User: What chemical problem does a nanobody face at this site on the DUF3303 domain-containing protein from Candidatus Lokiarchaeota?

Reply: The site spans helices and strands, mixing greasy and aromatic side chains with lysines and arginine. A binder has to cover nonpolar surface while compensating any polar groups it strips of water. All structures and outcomes here are computed, not measured.

User: Here are the sequences, each numbered sequentially rather than by an antibody scheme.

Target: MVKIMMVAKFPPHKLNELIKNYMSTDKPAYPDFLKKVEHWAAQVIDDKHKTYAVYECPDDKVLESMAALSKRFIYYASVEGYTFKMELLTEADAAIKYMLEK

Starting nanobody: QVQLQESGGGLVQAGGSLRLSCAASGRISSNGTSGWFRQAPGKEREFVAAVFYAFGATYNADSVKGRFTISRDNAKNTVSLQMNSLKPEDTAVYYCAAASHPPDSPNEFDYWGQGTQVTVSS

This is the structural model for those sequences.
Amino acid sequence: MVKIMMVAKFPPHKLNELIKNYMSTDKPAYPDFLKKVEHWAAQVIDDKHKTYAVYECPDDKVLESMAALSKRFIYYASVEGYTFKMELLTEADAAIKYMLEK
Amino acid sequence: QVQLQESGGGLVQAGGSLRLSCAASGRISSNGTSGWFRQAPGKEREFVAAVFYAFGATYNADSVKGRFTISRDNAKNTVSLQMNSLKPEDTAVYYCAAASHPPDSPNEFDYWGQGTQVTVSS
Repeated sequence: MVKIMMVAKFPPHKLNELIKNYMSTDKPAYPDFLKKVEHWAAQVIDDKHKTYAVYECPDDKVLESMAALSKRFIYYASVEGYTFKMELLTEADAAIKYMLEK
Repeated sequence: QVQLQESGGGLVQAGGSLRLSCAASGRISSNGTSGWFRQAPGKEREFVAAVFYAFGATYNADSVKGRFTISRDNAKNTVSLQMNSLKPEDTAVYYCAAASHPPDSPNEFDYWGQGTQVTVSS
């Protein structure tokens, strides 16, 4: 399983417009193998609201999952001032192990 | 686990008001969300209103904007829906729902009540 983090920022006064997009039936659907496993909000950080969401997908579905996430978050980016980034995550134990190998 | 119990449904004449309540057993995360959905006969369940705890914000669907108000009582662990200027089109079973994070889809609400009937007569 691969984890993908989506980090988004948006102006506080655009919150209701973003929530409307969240509840919309028009937004791009996720494939069944892509699951959101974490979602956190931080209020008014650096003049913006910020969200963190972590998704999980099978190893052989990473490219399709990244495409689906990009499509969905571009839909959210129709809200003026909304920005996002996508990060592939490596488990810390696995990353540390590789760094310590000769 | 969270269990949700709705109350306050019933029969009301058009133009009237009702207040729905939802009591939660167990704790919903401070990052969570509470909301109301409704389902009219022969129609799909639709989103009505939500309160997002982390943002301290409420949101109403366009169909009820200006008529319905969602509110949360943190001390009593309850969420209410004040419904004013009721129309026959508001006739539905109303469901309380909750999520342990901010949902970015109606499908992300994890806990559901059994529903309470609201009937608006002309």

Each round alters the nanobody and is compared with the best design so far, the reference. Binder Tyr59, in CDR2, rests on target Ile19 and Lys20. What does Tyr59→Phe do?

Reply: It scores below the starting design, which stays the reference. No reliable binding pose emerges, so the result cannot be traced to the missing hydroxyl.

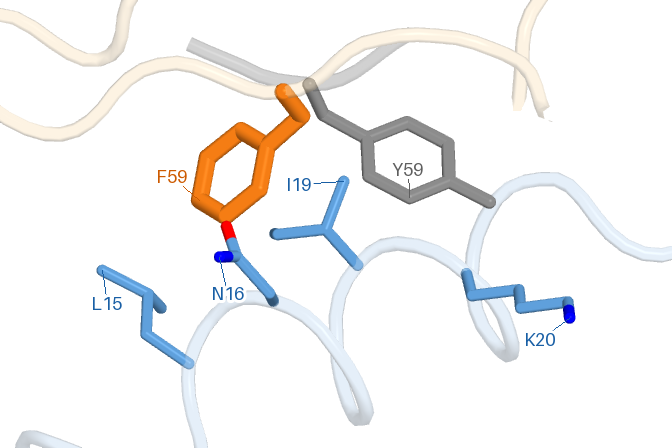
Tyr59→Phe near target Ile19 and Lys20, with the old side chain gray, the new one orange and target residues blue. The close-ups each come from a single predicted structure, whose polar contacts are dashed; the text counts only contacts that most of the models share.

User: In CDR3, Pro102 lies against target His39 and hydrogen-bonds to it through its backbone. What about Pro102→Ile?

Reply: This is predicted to strengthen binding and becomes the reference. Isoleucine keeps His39, reaches target Tyr22, Trp40 and Ala41, and adds a backbone hydrogen bond to Lys36. It probably covers the strand better, and it has the backbone NH that proline lacks.

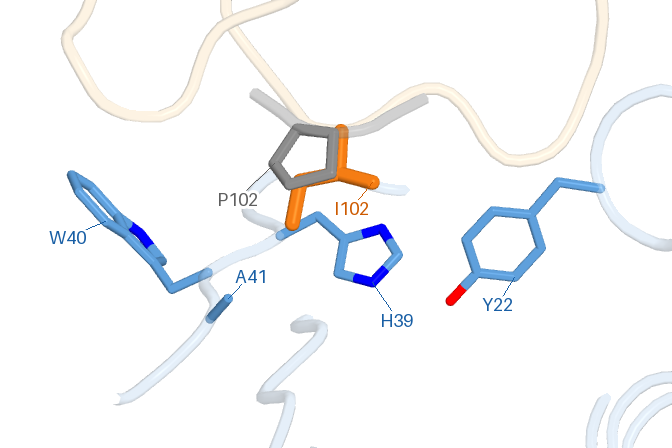
Pro102→Ile with target Tyr22, His39, Trp40 and Ala41.

User: Phe52, in CDR2, leans on target Ile19. How does Phe52→Met fare?

Reply: The change is computed to be unfavorable and is dropped. Methionine still touches Ile19, but binder residues 55, 102 and 105 lose contacts. A flexible chain may support the surrounding loops less well than a ring.

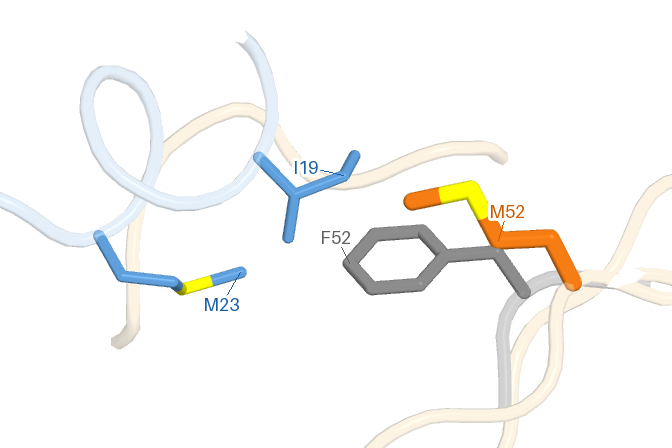
Phe52→Met beside target Ile19 and Met23.

User: Also in CDR2, Phe55 sits among target Phe10, Leu15, Ala41 and Thr51. And Phe55→Trp?

Reply: Tryptophan scores above the reference and is carried forward. It retains Phe10, Leu15 and Ala41, exchanging Thr51 for Ile19 and His49. The larger ring likely fills more of this mostly nonpolar space between helix and sheet.

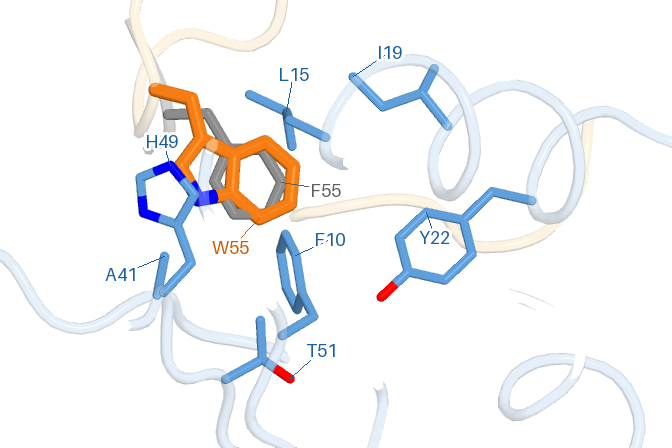
Phe55→Trp among target Phe10, Leu15, Ile19, Ala41, His49 and Thr51.

User: In CDR3, Pro103 touches target Met23, Ser105 pairs its backbone with that of Tyr22, and Asp110 has no stable partner. What comes of Pro103→Val/Ser105→Asp/Asp110→Thr?

Reply: Together they are computed to be favorable, and all three enter the reference. Asp105 forms a salt bridge with target Lys27, Val103 only grazes the surface, and Thr110 still has no lasting contact. The charge pair is a plausible contributor, but this round cannot separate the changes.

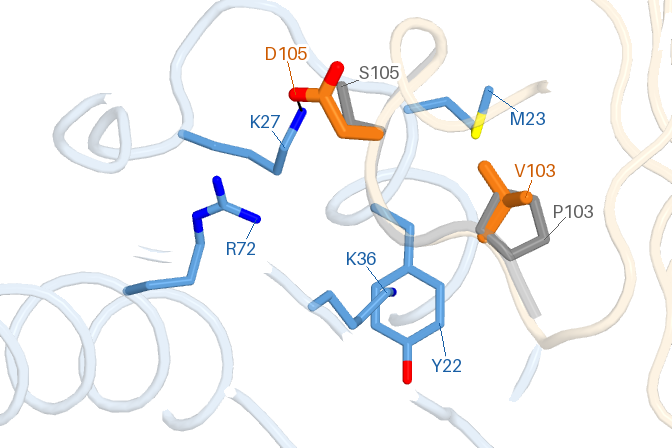
Ser105→Asp and Pro103→Val near target Tyr22, Met23, Lys27 and Lys36.

User: Ile102 now covers target His39, Trp40 and Ala41, with backbone bonds to Lys36 and His39. What does the reversal Ile102→Pro give?

Reply: It is predicted to weaken binding, so isoleucine stays. Proline still touches His39 and Trp40 but loses Ala41, the Lys36 bond and the main-chain pairing with His39. Both shape and backbone chemistry seem to matter.

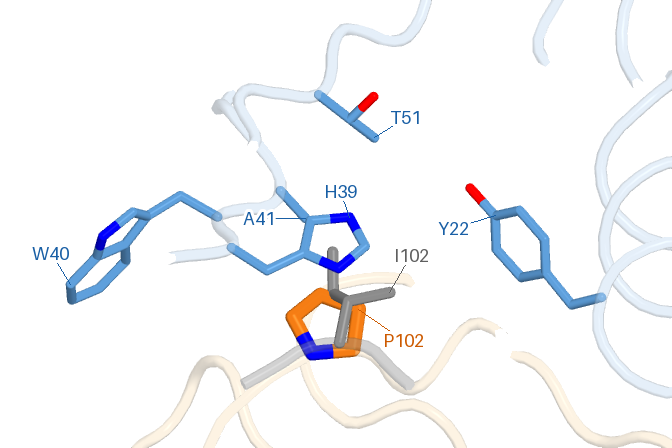
Ile102→Pro with target His39, Trp40 and Ala41.

User: Trp55 now contacts target Leu15, Tyr22, Ala41, His49 and Thr51. In CDR3, Pro106 rests on Met23 and Glu108 makes a salt bridge with Lys36. What about Trp55→Leu/Pro106→Lys/Glu108→Trp?

Reply: The set scores far below the reference and is discarded. The prediction gives no trustworthy pose. Shrinking the ring, removing an acid and adding a positive charge could each contribute.

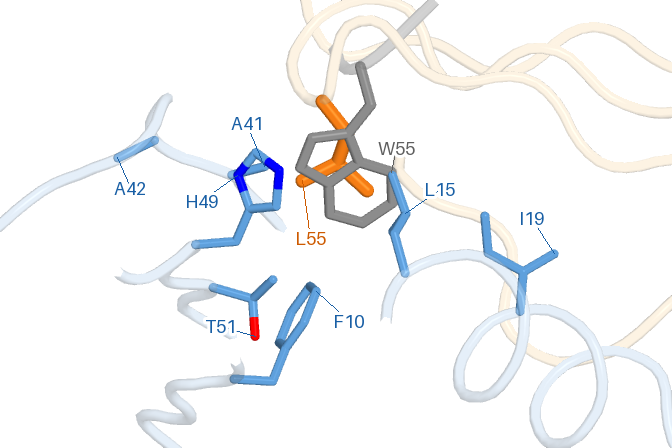
Trp55→Leu among target Phe10, Leu15, Ala41, His49 and Thr51.

User: Back at Phe52, on target Ile19, what does Phe52→Val do?

Reply: Valine is computed to be strongly unfavorable, and phenylalanine remains. The Ile19 contact survives, but binder Trp55 leaves target Tyr22 and CDR3 loosens around His39. As with methionine, the ring's support of its neighbors may be what is missing.

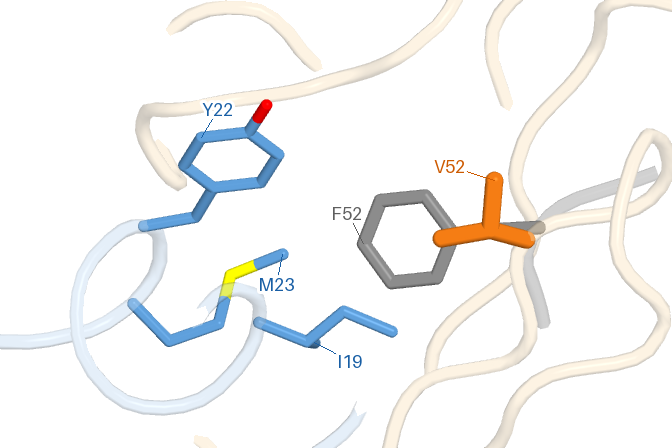
Phe52→Val near target Ile19, Tyr22 and Met23.

User: And Ile102→Asn, where isoleucine spans target His39, Trp40 and Ala41?

Reply: Asparagine scores below the reference and is not kept. It preserves the backbone bonds to His39 but gives up Trp40, Ala41 and the Lys36 bond. An available NH is apparently not enough without a nonpolar side chain to cover the strand.

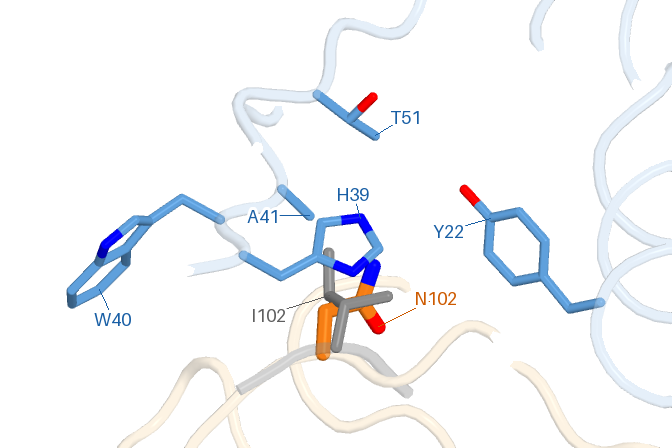
Ile102→Asn with target His39, Trp40 and Ala41.

User: Glu108 pairs with target Lys36. How does Glu108→Lys fare?

Reply: It is predicted to weaken binding greatly, so glutamate stays. Lys108 finds no steady partner, and other CDR3 contacts with target His39 fade. Attraction to Lys36 has probably become repulsion.

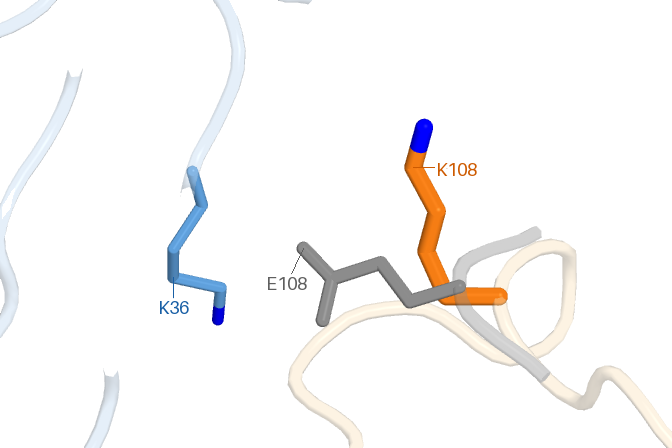
Glu108→Lys beside target Lys36.

User: Asp104, in CDR3, forms salt bridges with target Lys36 and Arg72, hydrogen-bonds to Tyr76, and touches Tyr22 and His39. With Phe52 on Ile19 and Ile102 along the strand, what does Phe52→Tyr/Ile102→Leu/Asp104→Asn do?

Reply: This combination scores far below the reference, which stands. Tyr52 adds target Tyr22 and Met23, while Leu102 covers the same strand residues but loses its backbone bonds to His39. Asn104 hydrogen-bonds to Lys36 and Tyr76 but cannot form salt bridges. Lost charge is a likely cause, though no change is isolated.

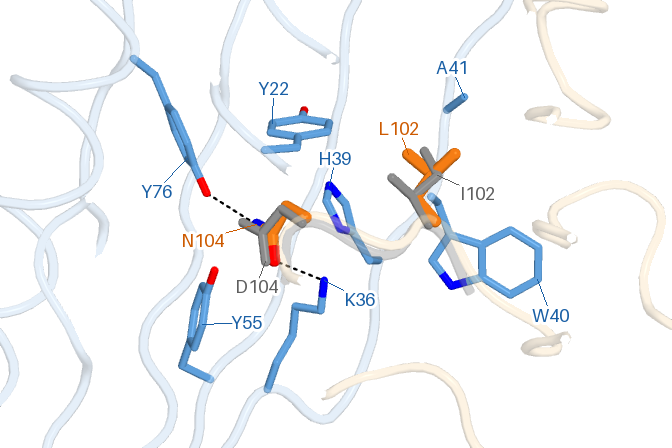
Asp104→Asn and Ile102→Leu with target Lys36, His39, Trp40, Ala41 and Tyr76.

User: What about Asp104→Ile alone, replacing the partner of target Lys36 and Arg72?

Reply: It is computed to be highly unfavorable and is set aside. Isoleucine still fits against target Tyr22, His39 and Tyr76, but the salt bridges vanish. Binder Asp105 picks up Arg72, apparently without making up the loss.

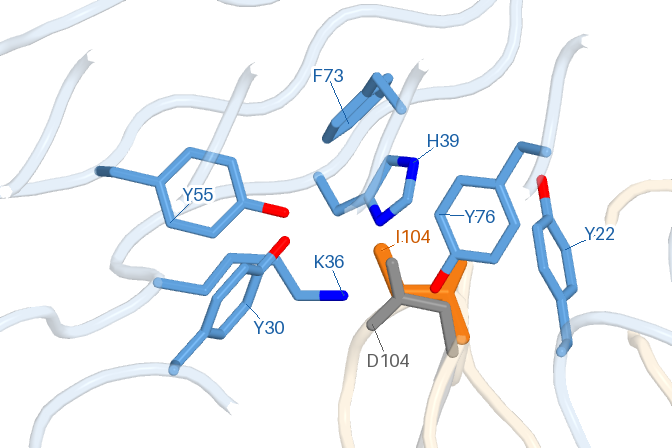
Asp104→Ile among target Tyr22, Lys36, His39 and Tyr76.

User: Tyr59 now touches target Met23 as well as Ile19 and Lys20. What does Tyr59→Phe do in this background?

Reply: It scores about level with the reference, which keeps tyrosine. Phenylalanine contacts the same residues, so the hydroxyl seems dispensable here. The first round's different outcome may reflect its background or its uncertain pose.

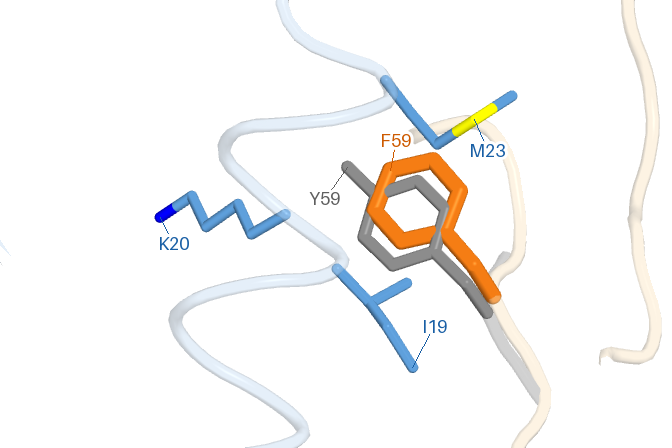
Tyr59→Phe against target Ile19, Lys20 and Met23.

User: Ile102 lies along target His39 to Ala41, Asp104 bridges Lys36 and Arg72, and Pro106 rests on Met23. How does Ile102→Phe/Asp104→Ser/Pro106→Ala fare?

Reply: Binding is predicted to weaken sharply, and none is carried forward. Phe102 gains target Tyr22 but loses Trp40, Ser104 offers Lys36 a hydrogen bond in place of the salt bridges, and Ala106 scarcely reaches Met23. This fits a need for charge at 104, though the other changes may share the cost.

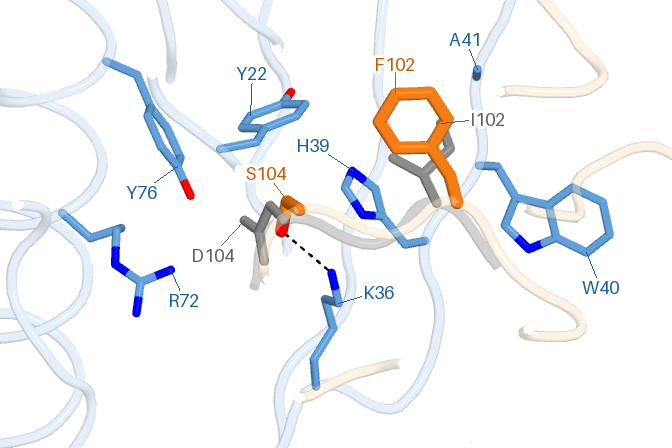
Asp104→Ser and Ile102→Phe with target Tyr22, Lys36, His39, Trp40 and Arg72.

User: Phe52 touches target Ile19, Tyr59 covers Ile19, Lys20 and Met23, and Pro106 meets Met23. And Phe52→Val/Tyr59→His/Pro106→Gln?

Reply: The trio is computed to be unfavorable, leaving the reference in place. All three keep those partners, and Gln106 adds a hydrogen bond to the Met23 backbone. The drop is smaller than with Phe52→Val alone, so His59 or Gln106 may partly compensate.

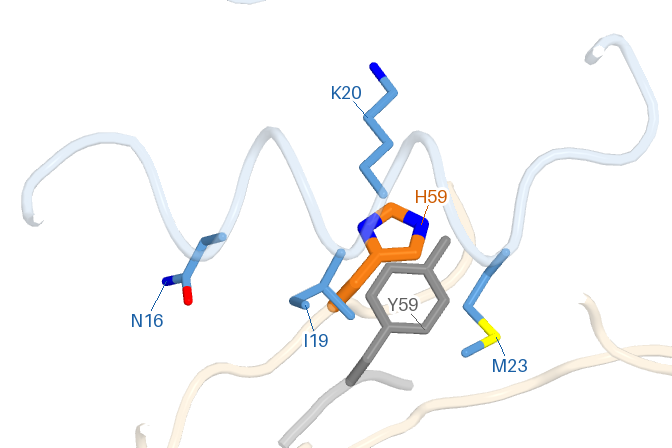
Tyr59→His near target Ile19, Lys20 and Met23.

User: What does Asp104→His do, given the aspartate's bonds to target Lys36, Arg72 and Tyr76?

Reply: Histidine scores far below the reference and is dropped. It reaches target Phe73 and hydrogen-bonds to His39 and Tyr55, yet forms no salt bridge. Extra contacts seem a poor substitute for negative charge here.

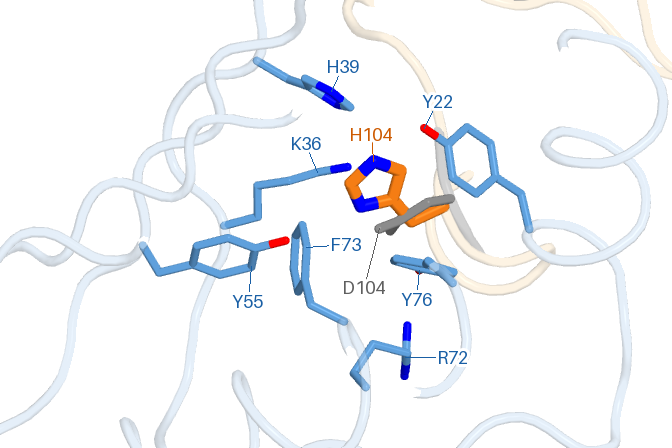
Asp104→His among target Lys36, His39, Tyr55, Arg72 and Phe73.

User: Asp105 makes a salt bridge with target Lys27. What about Asp105→Tyr?

Reply: Predicted binding is essentially unchanged, and aspartate stays. Tyrosine lies along target Thr25, Lys27, Pro28 and Ala29, with hydrogen bonds to the backbones of Tyr22 and Lys27. These contacts may offset the lost charge pair.

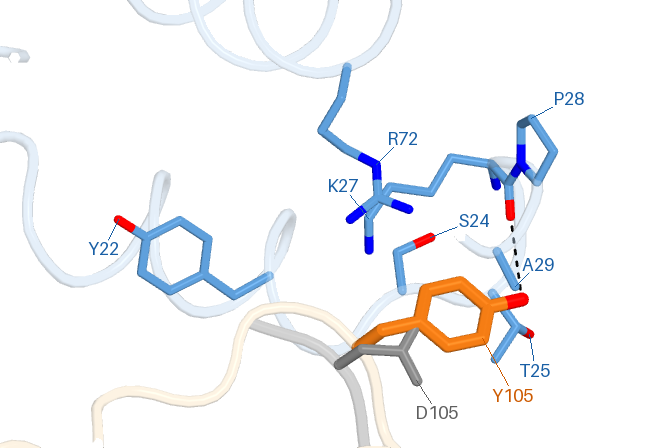
Asp105→Tyr beside target Thr25, Lys27, Pro28 and Ala29.

User: Which design comes out best overall?

Reply: The one carrying Phe55→Trp/Pro102→Ile/Pro103→Val/Ser105→Asp/Asp110→Thr. It scores far above the start, and its interface is predicted with confidence.

Final nanobody: QVQLQESGGGLVQAGGSLRLSCAASGRISSNGTSGWFRQAPGKEREFVAAVFYAWGATYNADSVKGRFTISRDNAKNTVSLQMNSLKPEDTAVYYCAAASHIVDDPNEFTYWGQGTQVTVSS

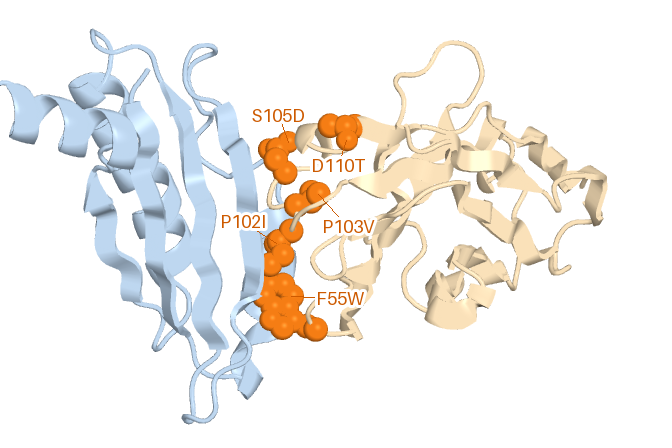
The whole final complex, with the target pale blue, the binder pale orange and side chains that differ from the start as orange spheres.

User: What does this target want from a binder?

Reply: The predictions favor acids facing its basic patch: binder Asp104 between target Lys36 and Arg72, and Glu108 beside Lys36. They also favor nonpolar cover, with binder Ile102 along target His39 to Ala41, Trp55 between Leu15 and the sheet, and Phe52 on Ile19.

Other binder positions look more tolerant. In the final background, 59 accepts tyrosine or phenylalanine, and 105 accepts aspartate or tyrosine. The separate roles of Val103, Pro106 and Thr110 remain unresolved.

The predictions argue against removing the charge at 104, reversing it at 108, placing proline or asparagine at 102, and trading the ring at 52 for methionine or valine.